# Side-chain replacements at a nanobody interface with a GIY-YIG domain-containing protein

The target is a GIY-YIG domain-containing protein from Eubacteriales.

Target sequence: MYYVYILANATNVAIYTGVTRDLVRRVAQHRAHADPASYTARYDITKLVYFEATPSIQSAIAREKQIKSWSRKRKNALVNRRNPGWTDLYPTL

Starting nanobody, numbered sequentially: QLQLVESGGGLVQAGGSMRLSCAASRNIEFLLMGWHRQAPGKQRELVAKILFELAIYADSVKGRFTISRDNTKNTVYLQMNSLKVEDTAVYYCAARDMREKKTYWGQGTQVTVSS

This is the structural model for those sequences.
Amino acid sequence: MYYVYILANATNVAIYTGVTRDLVRRVAQHRAHADPASYTARYDITKLVYFEATPSIQSAIAREKQIKSWSRKRKNALVNRRNPGWTDLYPTL
Amino acid sequence: QLQLVESGGGLVQAGGSMRLSCAASRNIEFLLMGWHRQAPGKQRELVAKILFELAIYADSVKGRFTISRDNTKNTVYLQMNSLKVEDTAVYYCAARDMREKKTYWGQGTQVTVSS
């Protein structure tokens, strides 16, 4: 399984969309600022607010591109379907 | 309130298989669902948990156990294969709403693996 995920900062103003095959490890890397020059490290975008699974890497890449192309309103609607409170999902994993 | 009822436990020989079920009294789609176990004289330990499509396993059961769920039946499952005597325990279903700090527990079902 491959995962398409969305991170947010503490205020839910900045978001980041990514793809990984190891969701827990990848989000841990974001939270530890493993790449301090990255967009997510510079804006402290570490709260896991959404994820979904896809069966193939090609489907995951296509889904990531699709989500990235959406308006912010549409991205928010996706998060709201599974996590209307925008609660950090990572600490319970 | 959320009620959880486990079923499917019993006696099985080592190397055998068993499937546990946990029926919930309400929709589980957005809940963190899990299985824990407690052997005599030991602390309760996580076996597996699932949120959406993400399943996470204790190292001792990886490759042998599979957690799954059916949201239309409000039911979570634990498929246990290649059972060992050390898997003998009371197995508990657990649920947590991501917005709450409270964990709901079932009453447990005994699994006994004989050699």

All structures and binding changes described here are computed predictions, not measurements.

## The binder loops around target F51, R82 and L93

The first step, F30L in CDR1, is predicted to impair binding severely relative to the starting design, which serves as the reference until a variant improves on it. Binder F30 rests against R82 in a target helix. With the smaller, non-aromatic leucine, the binder cannot be placed reliably, so the cause of the loss is uncertain.

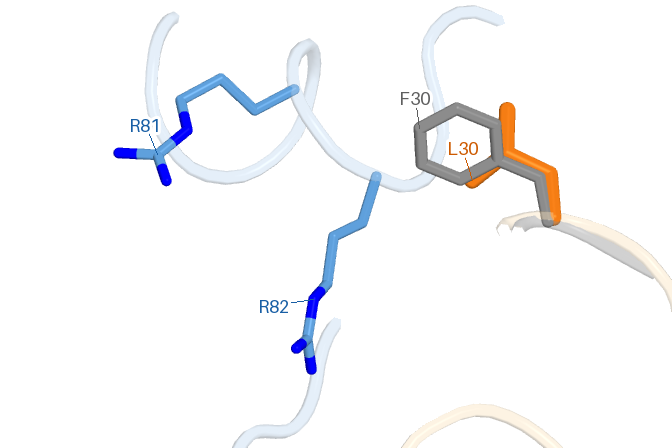
F30L overlaid on the reference pose near target R81 and R82, with the old side chain gray, the new one orange and target residues blue. Dashes in these pictures mark polar contacts in a single prediction; the discussion ignores those that don't recur across predictions.

The F52I variant is modelled as a far weaker binder than the reference. In CDR2, F52 lies against target F51 and R82, whereas isoleucine yields no dependable complex. A flat ring may suit these aromatic and guanidinium groups better than a branched chain does.

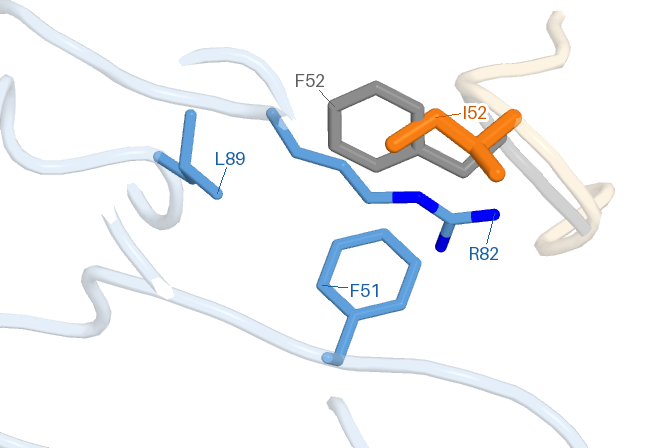
F52I overlaid on the reference pose, with target F51, R82 and L89.

Judged against the reference, E53D with L54G confers greatly diminished predicted binding. Binder E53 touches target A53 and forms a salt bridge with R82, while binder L54 meets target Y3, F51 and L93. The variant has no settled position. Aspartate shortens the acid's reach and glycine removes a hydrophobic side chain, so either could be responsible.

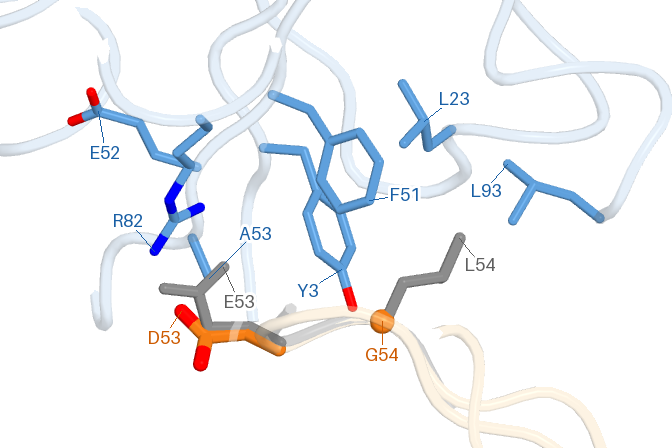
E53D and L54G overlaid on the reference pose, with target Y3, F51, A53, R82 and L93.

With I56L and R96S, binding is expected to decrease sharply. Binder I56 contacts target L93, and R96 in CDR3 only grazes target T92. No reliable complex emerges, and the altered branching at 56 cannot be separated from the lost charge at 96.

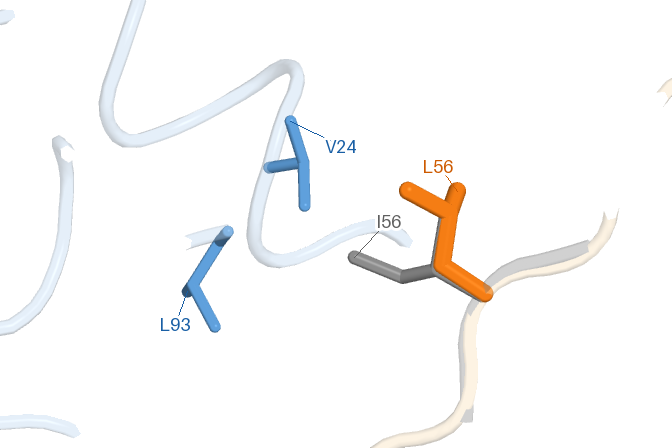
I56L overlaid on the reference pose, with target V24 and L93.

F52D is predicted to impair binding greatly. Although aspartate could in principle pair with target R82, the variant finds no clear binding mode. A small charged group is probably a poor substitute for the ring covering target F51.

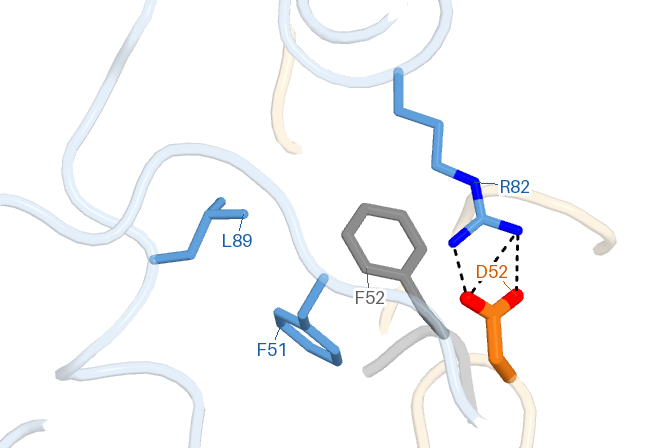
F52D beside target F51, R82 and L89.

The L51M variant is computed to be a much weaker binder than the reference. Binder L51 sits against target F51 and L93, while the methionine variant cannot be positioned with confidence. Both side chains are hydrophobic, which suggests that leucine's shape matters here.

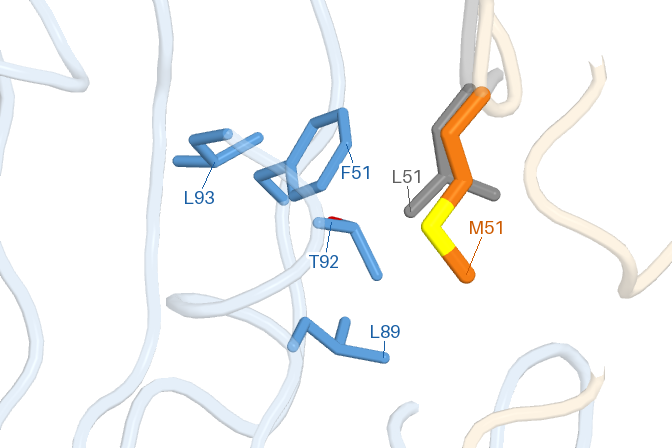
L51M among target F51, L89, T92 and L93.

## Binder position 52 and the neighbouring loops

Judged against the reference, F52Y confers improved predicted binding. Tyrosine keeps the contacts with target F51 and R82, reaches L89 and hydrogen-bonds to the R82 backbone. Its hydroxyl plausibly anchors a ring that already fits. Elsewhere, binder F30 gains contact with target R81, and binder M98 with target T87. This variant becomes the reference.

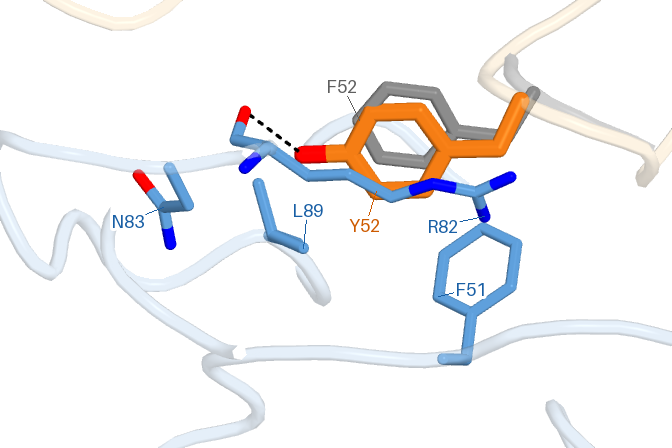
F52Y with target F51, R82, N83 and L89.

Once F30S and E53D are introduced, binding is expected to fall steeply. In the reference, binder F30 lies along target R81 and R82, and binder E53 pairs with that same arginine. The variant gives no trustworthy placement. Less nonpolar surface at 30, a shorter acid at 53, or both may weaken the hold on target R82.

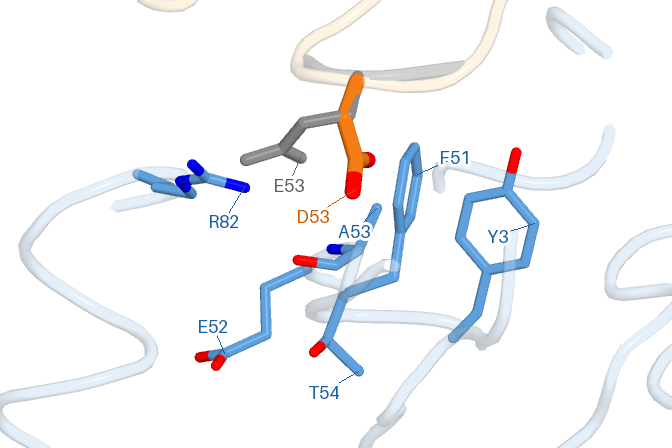
E53D overlaid on the reference pose, with target F51, E52, A53 and R82.

F30L together with M98I is predicted to improve binding. Binder L30 retains target R82 but loses R81, and I98 touches target T87, L89 and T92 just as methionine did, so the contacts do not explain the gain. F30L alone was strongly unfavourable in the starting design, suggesting that its effect depends on Y52, I98 or both. The pair is carried forward.

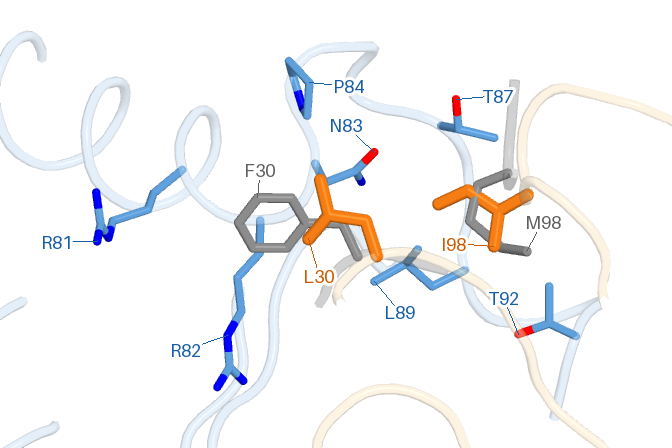
M98I and F30L with target R81, R82, T87, L89 and T92.

The variant carrying L31D and Y52W is modelled as a stronger binder than the reference. Tryptophan gives up the backbone hydrogen bond but adds target Y50 and N83 to the contacts with F51, R82 and L89. Binder position 31 has no persistent contact before or after. The broader ring is the likelier contributor, although this step does not isolate it. Both replacements enter the reference.

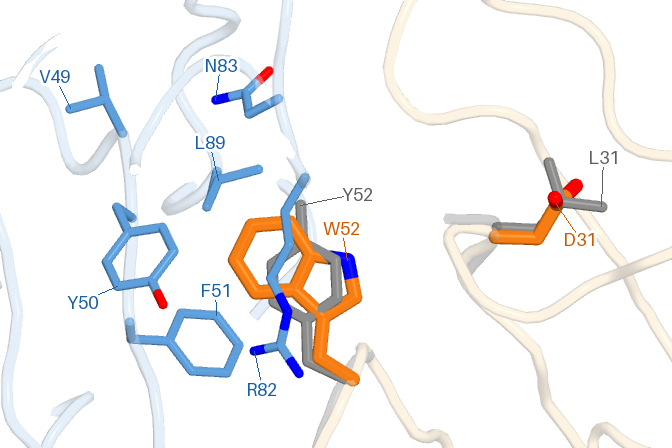
Y52W and L31D with target Y50, F51, R82, N83 and L89.

## The target's strands and C-terminal end

Relative to the reference, E53V with I56W confers far weaker computed binding. Valine cannot form the salt bridge to target R82, and tryptophan puts a bulky ring where isoleucine met target L93. Either might disrupt the interface, but there is no dependable structure to distinguish them.

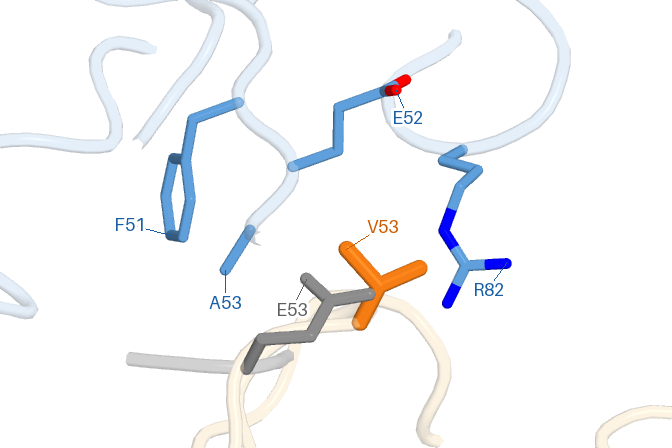
E53V near target F51, E52, A53 and R82.

With L51V and I56L, binding is expected to decrease. Binder L51 is seated against target F51 and L89 in the reference, whereas the shorter valine only brushes F51, T92 and L93. Binder L56 keeps target L93 and adds V24. Looser packing at 51 is a plausible cause, though I56L may also contribute.

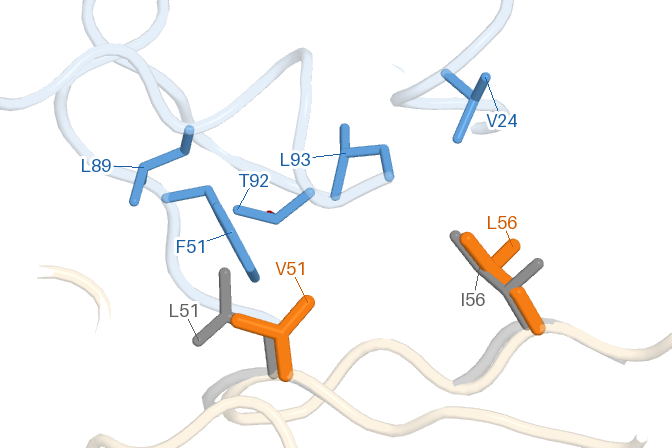
L51V and I56L with target V24, F51, L89, T92 and L93.

K49R combined with I98L is predicted to impair binding. Like lysine, binder R49 hydrogen-bonds to the backbone of target T92 and L93 and lies against L93, and it adds packing with T92. Binder L98 retains target L89 and gains a backbone hydrogen bond to T87. These contacts offer no clear reason for the loss.

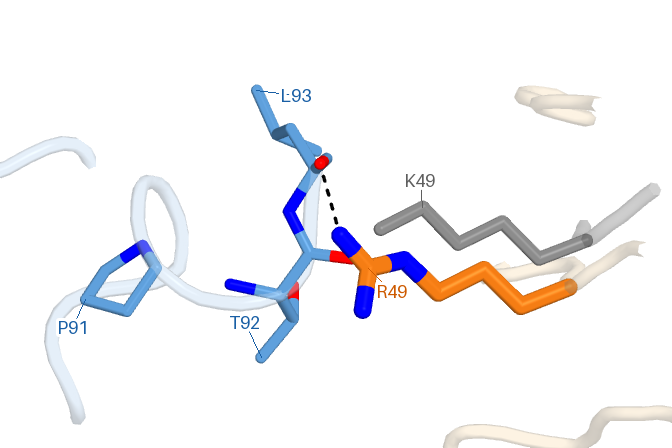
K49R beside target P91, T92 and L93.

The R96Q variant is about level with the reference in modelled binding. Binder R96 only skims target T92, and glutamine makes no lasting contact, consistent with a peripheral position whose charge matters little. The replacement is not retained.

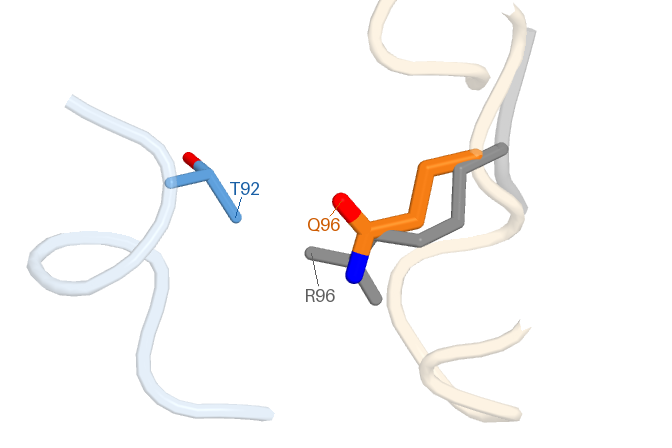
R96Q near target T92.

## The CDR2 loop and CDR3

Judged against the reference, W52F with I98M confers greatly reduced predicted binding. Phenylalanine keeps target F51 and R82 but loses Y50, N83 and L89. Binder M98 keeps target L89 and adds T92 and a backbone hydrogen bond to T87, while binder L30 and R99 both gain target P84. The smaller ring may cost more than these additions supply, but the replacements are not tested separately.

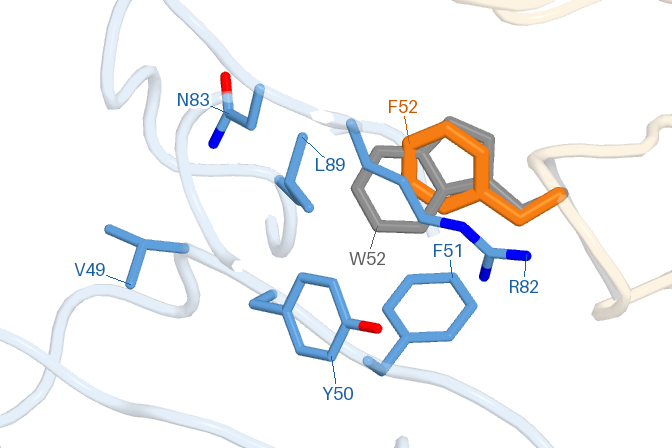
W52F with target Y50, F51, R82, N83 and L89.

With E53Y alone, binding is expected to drop far below the reference. Tyrosine lies against target F51, E52, A53 and R82 and hydrogen-bonds to R82, but the glutamate's salt bridge is gone. Charge pairing with this arginine appears to matter more than a wider contact surface.

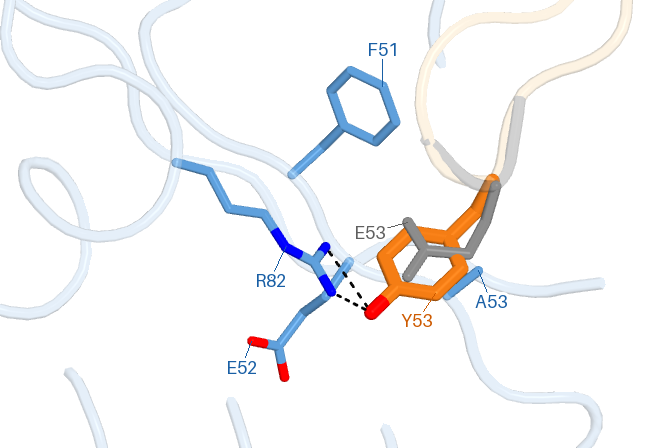
E53Y with target F51, E52, A53 and R82.

A55P together with D97N is predicted to improve binding. Neither original residue contacts the target consistently. Binder P55 makes only glancing contact with target Y3, and N97 has no steady partner, so the contacts leave the gain unexplained. Proline might stiffen CDR2, or removing a charge from CDR3 might help. Both replacements join the reference.

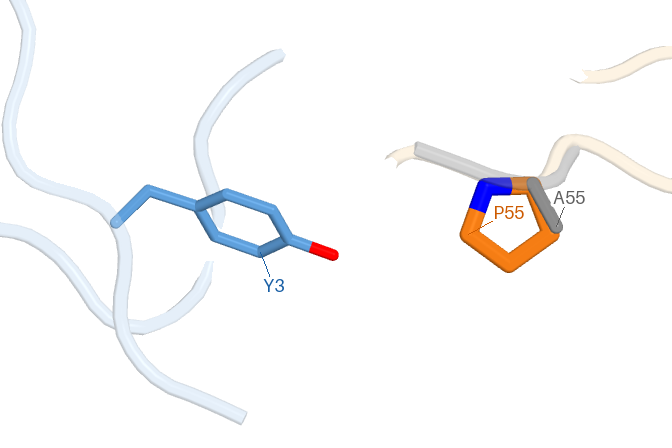
A55P near target Y3.

The variant with W52F and I56L is computed to be a far weaker binder than the reference. The smaller ring again loses target Y50, N83 and L89. Binder L56 adds target V24 alongside L93, and binder I98 picks up target N83 and L89. The result fits a preference for tryptophan at 52, although every variant containing I56L also fares poorly.

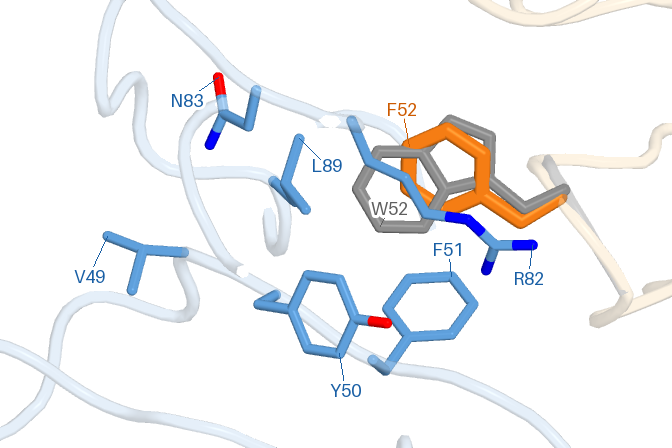
W52F among target Y50, F51, R82, N83 and L89.

## The whole interface

The best design carries F30L, L31D, F52W, A55P, D97N and M98I. It is predicted to bind far better than the starting nanobody, with a confidently modelled interface.

Final sequence: QLQLVESGGGLVQAGGSMRLSCAASRNIELDLMGWHRQAPGKQRELVAKILWELPIYADSVKGRFTISRDNTKNTVYLQMNSLKVEDTAVYYCAARNIREKKTYWGQGTQVTVSS

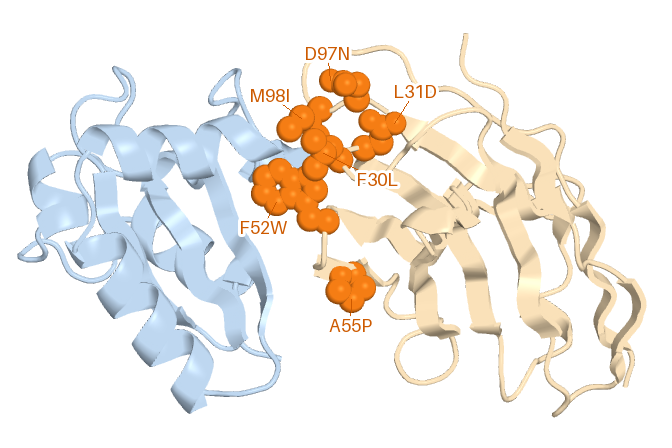
The final complex, with the target pale blue, the binder pale orange and side chains that differ from the start as orange spheres.

The predictions favor an interface carried mainly by CDR2. Binder position 52 suits a large aromatic side chain, with tryptophan spanning target Y50, F51, R82, N83 and L89. Beside it, position 53 suits a glutamate that pairs with target R82. Binder L51, L54 and I56 supply aliphatic packing over target Y3, F51, L89 and L93, while binder K49 donates hydrogen bonds to the backbone of target T92 and L93.

Outside CDR2, binder L30 rests on target R82 and binder R99 on target G85. The replacements retained at 30, 31, 55, 97 and 98 all arrive in pairs, so their individual value is unresolved.

The predictions disfavor a non-aromatic residue at binder position 52, loss of the glutamate at 53, and methionine at 51. Evidence from paired replacements also argues, less directly, against serine at 30, arginine at 49, valine at 51, glycine at 54, leucine or tryptophan at 56, and leucine at 98. Added contacts alone are a poor guide, since several variants gain them while their predicted binding falls.